# Tuning a minibinder against a bacterial NAD-dependent protein deacylase

Target, the deacylase (possibly a single domain of it): MDDQEALSRAAQALFRAERCLVLTGAGISLESGIPTFRGPGGLWEGFRAEELATPEAFAANPARVWRWYRWRAAQYGDCVPNGGHEVIAKLEGRFPDFLLATQNVDGLHPRAGSQRLVELHGTITTMRCEICGALEPFPDPVGPDEDPIPRCDGCHGRMRPHILWFGEQYWPGVLERAMGAARDAEVVLVVGTSGQVWPPAMLALEAKRIGAFLIDVNPDATEISAAADVHLRGPSGELLPQLWERLLALG

Starting binder, 69 residues: MKSKMDKIFDLLIELFQLLVMQGADNEEFKFLFIMYMKSPDDDDEEKLNKIEDELEELIKEYKEKQKKQ

Folding the sequences together gives this model.
Amino acid sequence: MDDQEALSRAAQALFRAERCLVLTGAGISLESGIPTFRGPGGLWEGFRAEELATPEAFAANPARVWRWYRWRAAQYGDCVPNGGHEVIAKLEGRFPDFLLATQNVDGLHPRAGSQRLVELHGTITTMRCEICGALEPFPDPVGPDEDPIPRCDGCHGRMRPHILWFGEQYWPGVLERAMGAARDAEVVLVVGTSGQVWPPAMLALEAKRIGAFLIDVNPDATEISAAADVHLRGPSGELLPQLWERLLALG
Amino acid sequence: MKSKMDKIFDLLIELFQLLVMQGADNEEFKFLFIMYMKSPDDDDEEKLNKIEDELEELIKEYKEKQKKQ
């Protein structure tokens, strides 16, 4: 199947469908310049992300974990949504039944205008009180001599990032909502996921088993690509605008 | 009434959550998930029953490990 035929089939599937699920992973964020915190360049003060993003690390040294998240948030502040994020936000308006489920914590999907979404792993834009559960915006920067640990406005409890850590369970209802969307979807658009066996990959493949048309957008071939009805090979920031143009041409 | 395939998928999700909570290797999960994905609906009842039994055993095992820690 050539690239133009693949785009045409994907656009026709989106045009005919009323129920759409979009799944995004790290690949769409990398195109906006969001750094990967894993791999050779991912150390911060000699620590790997897997060493810091745990309940145990936070219990042992909450100030260190907060300094790391403040550093991460600063990295995200210069990044903006790309054409892929923008198309996904526009797609939402074409479906009476739509869900975006994302692994990403960078907050770029909401900034692009996506509203019907679930952030499976939380968001860098929000902190949560450990005592009362209150949600507050991510805190303003502090100086190097200031206490990095924010306190809850309401109860003065210690705040934590509103991000799911290694070893933590998904919040109640999060997986159920995404599973429901996967089982109801007529079309599933998977963007920038690695094909690892974790909820987005499982959801895409389950939707396909039930009969959904599966569109994969990824520069690399993965296990999702092998199961997909269509694989759009390349960067999502380039391919999704082309897919959108094709969809508009159909009506 | 859930189909056999729907029940197996729910068990796969439950096992995945337990594995994530305990940081356990998921090779057994990957194998069972691949077997599930290759099964036709209701055409291979013996294979599906075996997958279901294996999943229930693993879930019980990891729940018992969770109680110890």

The site had a helical part, with hydrophobic Leu175, Met179, Ala201, Met202 and Leu205 alongside charged Arg183, Glu206 and Arg209. Loops supplied His121, the stretch from Leu164 to Tyr170, Val197 and Trp198. Throughout, residues numbered above 69 are the target's and the rest are the binder's.

All structures and outcomes here were computed, and none was measured in an experiment. Each mutant was built on, and compared with, the working design, meaning the best one up to that point.

## Helices 1 and 2

The first mutant was Phe9→His/Tyr36→Gln, in binder helices 1 and 2 respectively. The starting design could not be placed reliably on the target, so neither old residue had assignable contacts. Against the starting design, the predicted advantage in binding went to the unchanged sequence. The mutant's placement was also uncertain, leaving no structural explanation.

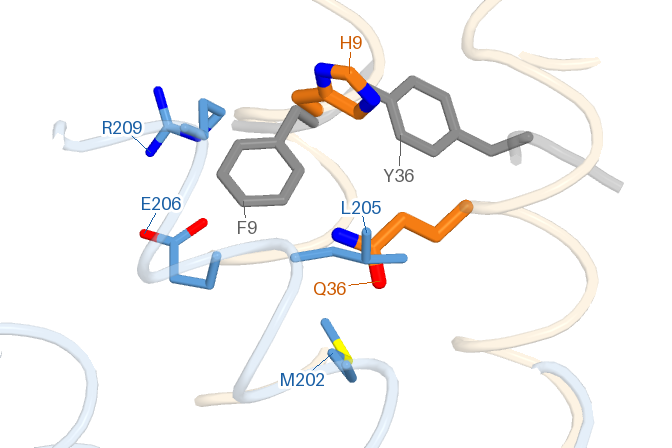
Phe9→His/Tyr36→Gln, with the old binder laid onto the new pose, old side chains in gray, new ones in orange, and target Met202, Leu205, Glu206 and Arg209 in blue. These views use one predicted model apiece and draw its polar contacts as dashes; the text follows the consensus of the predictions, so the two can differ.

Asp6→Glu/Gln17→Glu changed two helix 1 residues whose partners were likewise unknown. Predicted affinity was about the same as before, and the starting sequence remained the working design. Lengthening one acid and adding another still produced no dependable binding mode.

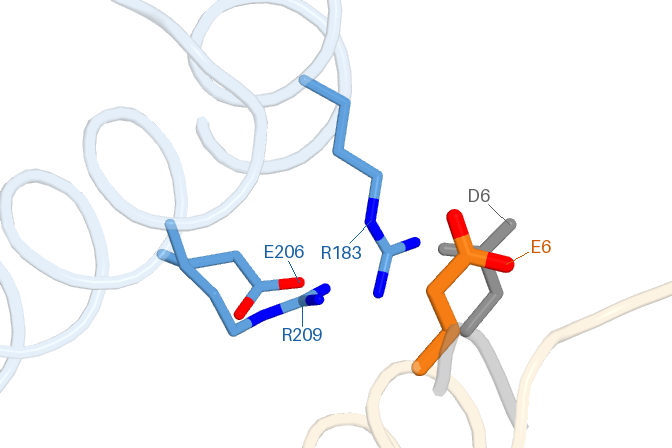
Asp6→Glu with target Arg183, Glu206 and Arg209.

## The end of helix 1 and the adjoining loop

Phe16→Leu/Val20→Asn put a smaller hydrophobic residue late in helix 1 and a polar one in the following loop, again with no old contacts to go on. The modelled strength of binding grew, and this became the working design. The binder now had a credible position, with Leu16 against target Pro199 and Asn20 against Gly167 and Glu168. Leucine may have fitted more easily than the ring, although this mutant did not separate the two replacements.

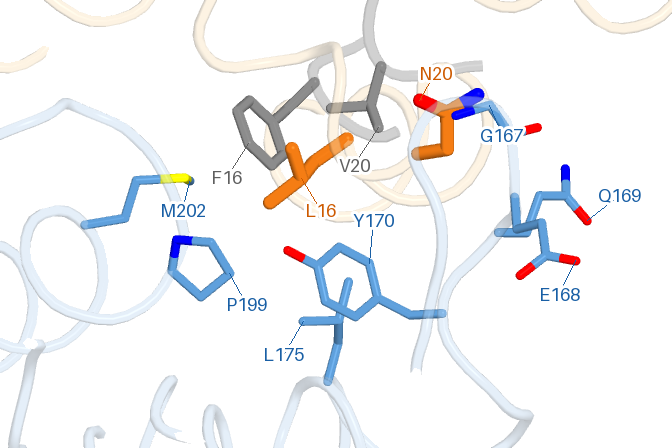
Phe16→Leu/Val20→Asn with target Gly167 to Tyr170, Leu175, Pro199 and Met202.

Asn20→Gly/Gln22→Gly removed two loop side chains. Asn20 had rested on Gly167 and Glu168, while Gln22 had only grazed Phe166 and Gly167. The binder with both glycines was predicted to outbind the working design by a wide margin, and took its place.

The glycines themselves made little contact, but Met21 between them gained backbone-to-backbone hydrogen bonds with Gly167 and Glu168. Ile13 lost its packing on Met202. Glycine allows backbone angles that are difficult for other residues, so the pair probably let the binder loop line up with the target's main chain.

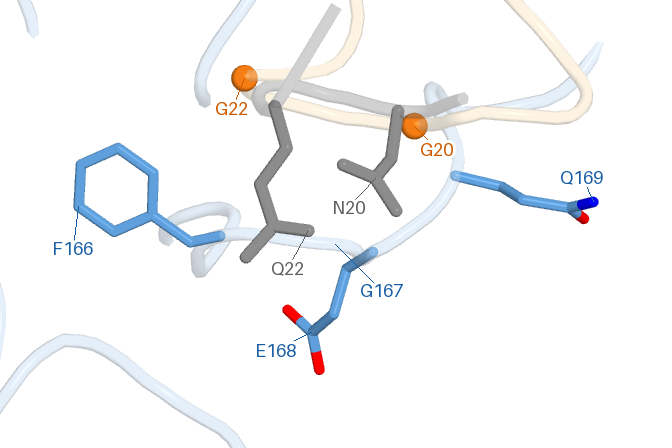
Asn20→Gly/Gln22→Gly with target Phe166, Gly167, Glu168 and Gln169.

## Facing the target's helices

Next came Asp6→Trp/Gly20→Thr/Tyr36→Gln. Asp6 had a salt bridge to Arg209 and a backbone hydrogen bond to Arg183, though it sat near the like charge of Glu206. Gly20 skimmed the target loop, and Tyr36 both packed against and hydrogen-bonded to Glu206 and Arg209. Computed affinity afterwards stood far below that of the working design. The mutant could no longer be positioned with confidence. Removing polar partners of the charged patch and restricting the loop were both plausible causes.

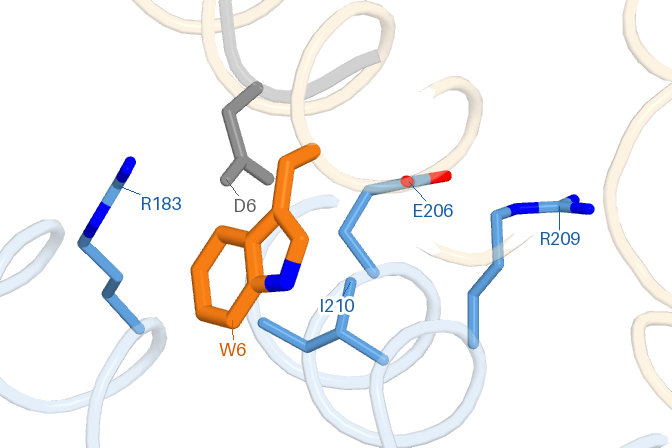
Asp6→Trp with target Arg183, Glu206, Arg209 and Ile210.

In Phe9→Trp/Leu19→Gln/Met37→Tyr, the old Phe9 lay against Met179, Met202 and Glu206, Leu19 brushed Gly167, and Met37 leaned on Leu205. According to the prediction, the binder became no better or worse at holding the target, and the replacements were not kept. Trp9 added a contact with Arg183 and Tyr37 one with Arg209, while Gln19 stayed peripheral. There seemed to be room for larger rings here, but the extra contacts brought no net benefit.

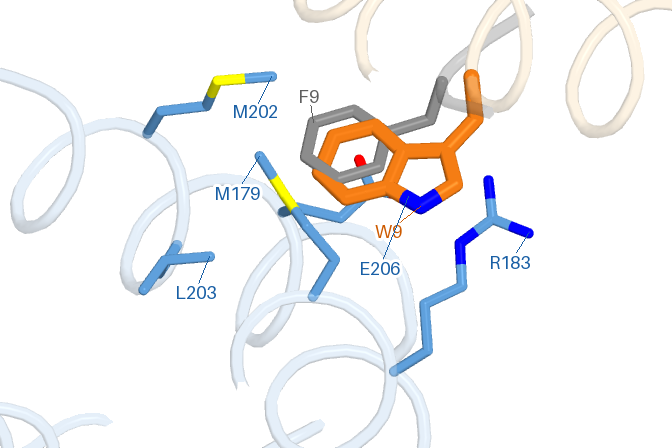
Phe9→Trp with target Met179, Arg183, Met202, Leu203 and Glu206.

## Along the target's loops

Leu16→Tyr/Gly20→Pro/Phe33→Met replaced a leucine that touched Leu175 and Pro199, the glycine beside Gly167 to Tyr170, and a helix 2 ring seated on Val197, Met202 and Leu205. Mutant versus working design, the predicted advantage lay heavily with the working design.

Tyr16 reached Tyr170, Leu175 and Trp198 and hydrogen-bonded to the Trp198 backbone, but neighboring Gln17 lost its hold on Tyr170. Pro20 pressed on Gly167, and Met33 kept only Met202. Crowding near the loop and thinner hydrophobic coverage may have outweighed the new bond.

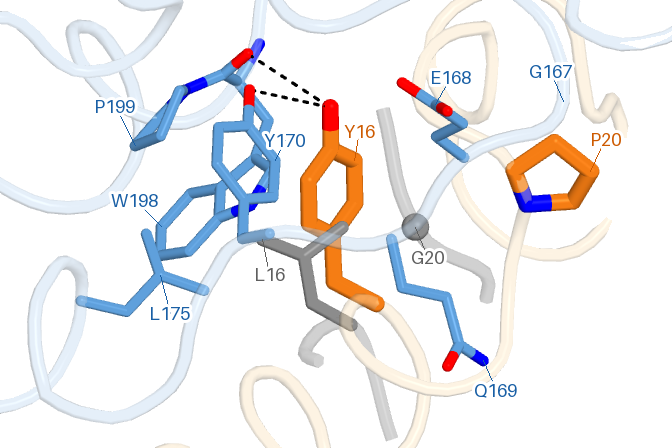
Leu16→Tyr/Gly20→Pro with target Gly167 to Tyr170, Leu175, Trp198 and Pro199.

Phe9→Tyr/Met21→Gln/Gln66→Leu involved three regions. Phe9 sat on Met179, Met202 and Glu206, and Gln66 in helix 3 hydrogen-bonded to Gln169. Met21, besides its backbone bonds, nestled among His121, Leu164, Trp165 and Phe166. Expected affinity improved over the working design, and all three replacements were carried forward.

Gln21 preserved the backbone bonds and traded Trp165 for Tyr170. Tyr9 hydrogen-bonded to the Met202 backbone, while Leu66 hardly reached Gln169. Elsewhere, Asp6 gained a salt bridge with Arg183, Leu16 met Trp198, and the Gln17 backbone bonded to Gln169. The benefit may have come from several small adjustments, and no single replacement could be credited.

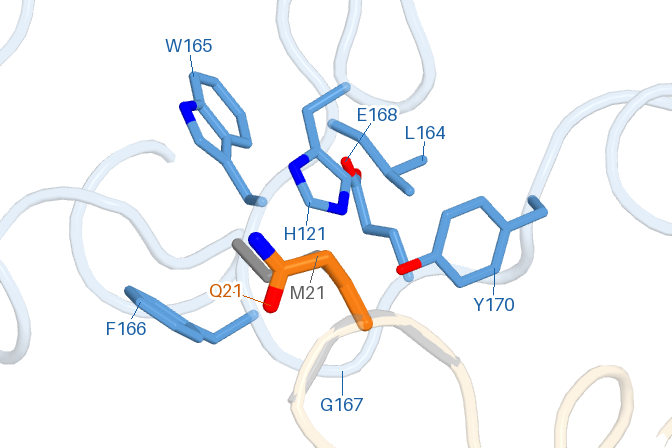
Met21→Gln with target His121, Leu164 to Glu168, and Tyr170.

Gln17→Trp/Phe33→Leu followed. Gln17 had bonded through its backbone to Gln169, hydrogen-bonded to the Tyr170 backbone and touched Leu175, while Phe33 covered Val197, Ala201 and Met202. For this mutant, the predicted strength of binding shrank sharply. No trustworthy placement remained. A bulky indole probably could not reproduce glutamine's bonding geometry, and leucine may have underfilled the ring's space.

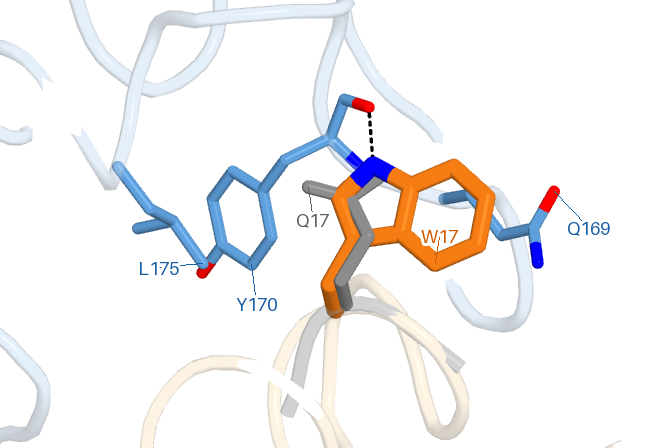
Gln17→Trp with target Gln169, Tyr170 and Leu175.

Gly20→Pro/Ala24→Gly altered only the binder loop, where Gly20 lightly touched Gly167 to Tyr170 and Ala24 sat against Val197 and Trp198. In the model, this binder badly underperformed the working design. Pro20 contacted Gly167, and Gly24 scarcely reached alanine's former partners. Although Leu18 and Gln21 picked up hydrogen bonds, rigidity at position 20, the missing methyl at 24, or both apparently cost more.

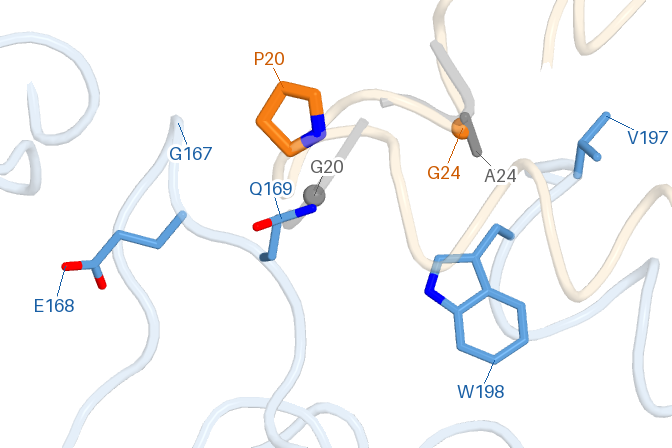
Gly20→Pro/Ala24→Gly with target Gly167, Glu168, Gln169, Val197 and Trp198.

## The contact face of helix 1

In Asp6→Ser/Leu16→Glu, the old aspartate formed salt bridges with Arg183 and Arg209, and the leucine lay against Leu175 and Trp198. Predicted affinity ended up far below that of the working design. Ser6 managed a hydrogen bond to Arg183 but, being neutral, no salt bridge, and Glu16 touched Pro199 instead of leucine's partners. The mutant had in effect moved a negative charge from beside two arginines to a hydrophobic surface, which was probably unfavorable at both ends.

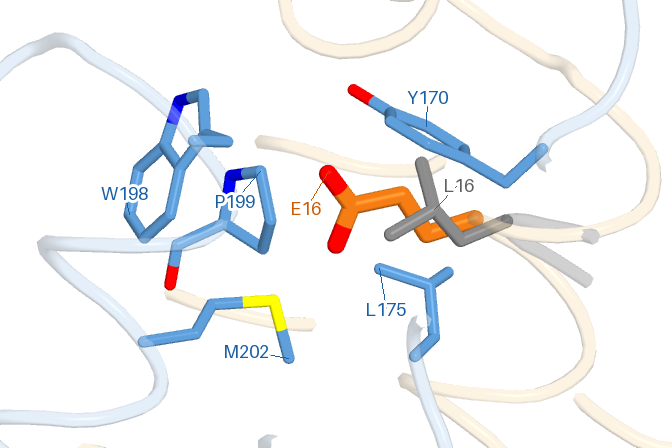
Leu16→Glu with target Tyr170, Leu175, Trp198, Pro199 and Met202.

Tyr9→Phe/Asp10→Glu/Ile34→Tyr came next. Tyr9 touched Met179, Arg183 and Glu206 and bonded to the Met202 backbone, Asp10 formed a salt bridge with Arg183, and Ile34 had no consistent target contact. The prediction made this binder better at holding the target, so it became the working design.

Phe9 returned to Met179, Met202 and Glu206, and Tyr34 found no lasting partner. Glu10 kept the salt bridge and also packed against Met179 and Arg183. Its extra methylene offered a plausible explanation, though it was not tested alone. The Tyr9 hydrogen bond appeared dispensable in this combination.

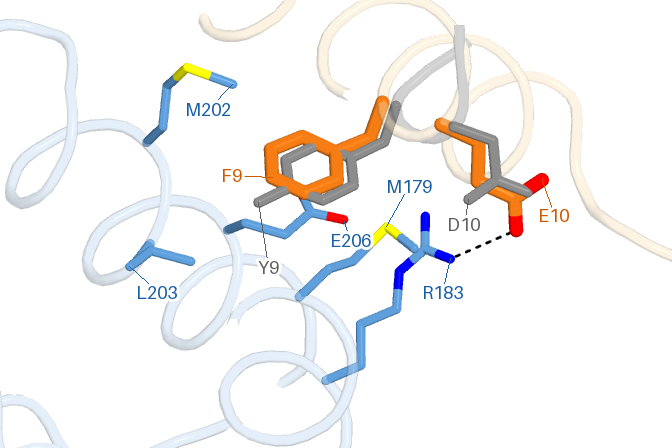
Tyr9→Phe/Asp10→Glu with target Met179, Arg183, Met202, Leu203 and Glu206.

## Around target Leu164 and Tyr170

Before Gln21→Pro/Asn26→Gln/Tyr36→His, Gln21 touched His121, Leu164 and Phe166 and paired its backbone with Gly167 and Glu168. Asn26 had no regular partner, and Tyr36 hydrogen-bonded to Glu206 and Arg209. In predicted binding, the advantage went to the working design by a large margin.

Pro21 retained some packing but neither backbone bond, His36 bonded only to Glu206, and Gln26 made no steady contact. Proline has no amide hydrogen to donate and restricts the chain's angles, so it probably disrupted the pairing, although the lost Arg209 bond could have contributed.

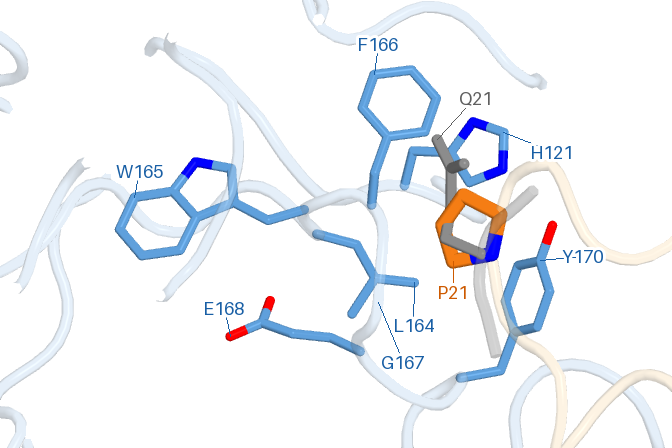
Gln21→Pro with target His121, Leu164 to Glu168, and Tyr170.

Leu16→Phe/Gln21→Pro combined the same loop replacement with a ring in place of the leucine on Leu175 and Trp198. Computed affinity was greatly diminished relative to the working design. Phe16 shifted to Tyr170, Pro199 and Met202, and Pro21 again lacked the backbone bonds. Gln17 lost its bond to Gln169 and Ala24 its contact with Val197, suggesting a disturbance along the whole segment.

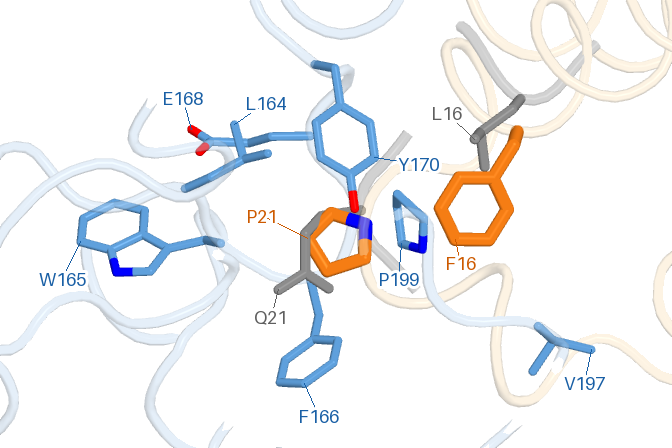
Leu16→Phe/Gln21→Pro with target Leu164 to Phe166, Glu168, Tyr170, Val197 and Pro199.

Leu16→Phe/Gln21→Pro/Lys67→Ala changed those same two interface residues plus a helix 3 lysine with no stable target contact. Modelled binding strength fell steeply from that of the working design. Phe16 found the same partners as in the previous mutant, Pro21 touched only Leu164 and Tyr170, and Ala67 stayed unengaged. Trimming that lysine apparently could not offset the missing backbone bonds.

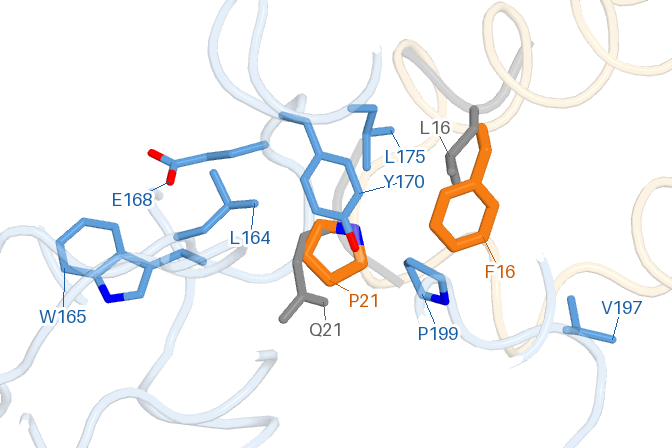
Leu16→Phe/Gln21→Pro with target Leu164, Trp165, Glu168, Tyr170, Leu175, Val197 and Pro199.

Leu16→Phe/Pro40→Ser replaced the leucine on Leu175 and Trp198 along with a helix 2 proline that had no persistent partner. This binder was predicted to underperform the working design, though less severely than the Pro21 mutants. Phe16 kept both contacts and added Tyr170 and Met202, while Ser40 added none. However, Phe9 lost Met202 and Asp6 lost its backbone bond to Arg183. The larger ring may have nudged helix 1, although an indirect effect of Ser40 could not be excluded.

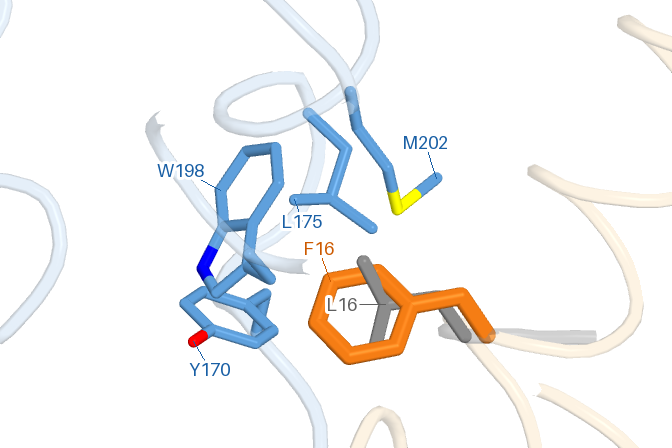
Leu16→Phe with target Tyr170, Leu175, Trp198 and Met202.

## The whole interface

The best design was the one produced by Tyr9→Phe/Asp10→Glu/Ile34→Tyr. Relative to the start it carried Asp10→Glu/Phe16→Leu/Val20→Gly/Met21→Gln/Gln22→Gly/Ile34→Tyr/Gln66→Leu, and it was predicted to bind far better, with a confidently modelled interface.

Its sequence: MKSKMDKIFELLIELLQLLGQGGADNEEFKFLFYMYMKSPDDDDEEKLNKIEDELEELIKEYKEKLKKQ

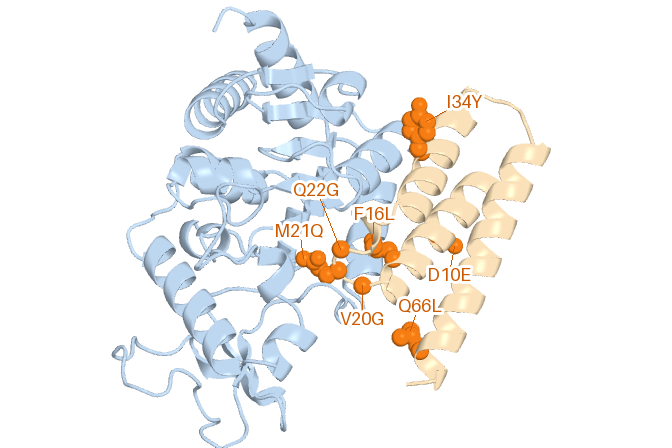
The final complex, with the target in pale blue, the binder in pale orange, and side chains that differ from the start as orange spheres.

For this target, the predictions favored a binder loop able to pair its backbone with Gly167 and Glu168. That meant glycines at 20 and 22 around a long, flexible residue at 21, glutamine or methionine, reaching His121, Leu164 and Phe166. On either side, Gln17 bonded to Gln169 and Tyr170, and Ala24 set its methyl against Val197 and Trp198.

They also favored a well-fitted hydrophobic face, with phenylalanine or a similar aromatic at 9, Ile13 on Leu175, Met179 and Met202, and a medium-sized leucine at 16. From helix 2, Phe29 and Phe33 covered Val197 and Met202, and Met37 covered Leu205. At the charged edge, the preference was for acids at 6 and 10 facing Arg209 and Arg183, with Tyr36 bonding to Glu206 and Arg209.

The predictions argued against proline at 20 or 21, a ring or an acid at 16, tryptophan at 17, smaller residues at 24 or 33, and giving up the acid at 6 or the tyrosine at 36. Each of these was tried only alongside other replacements, so the best-supported cautions were the recurring ones: proline in the loop and extra bulk at 16.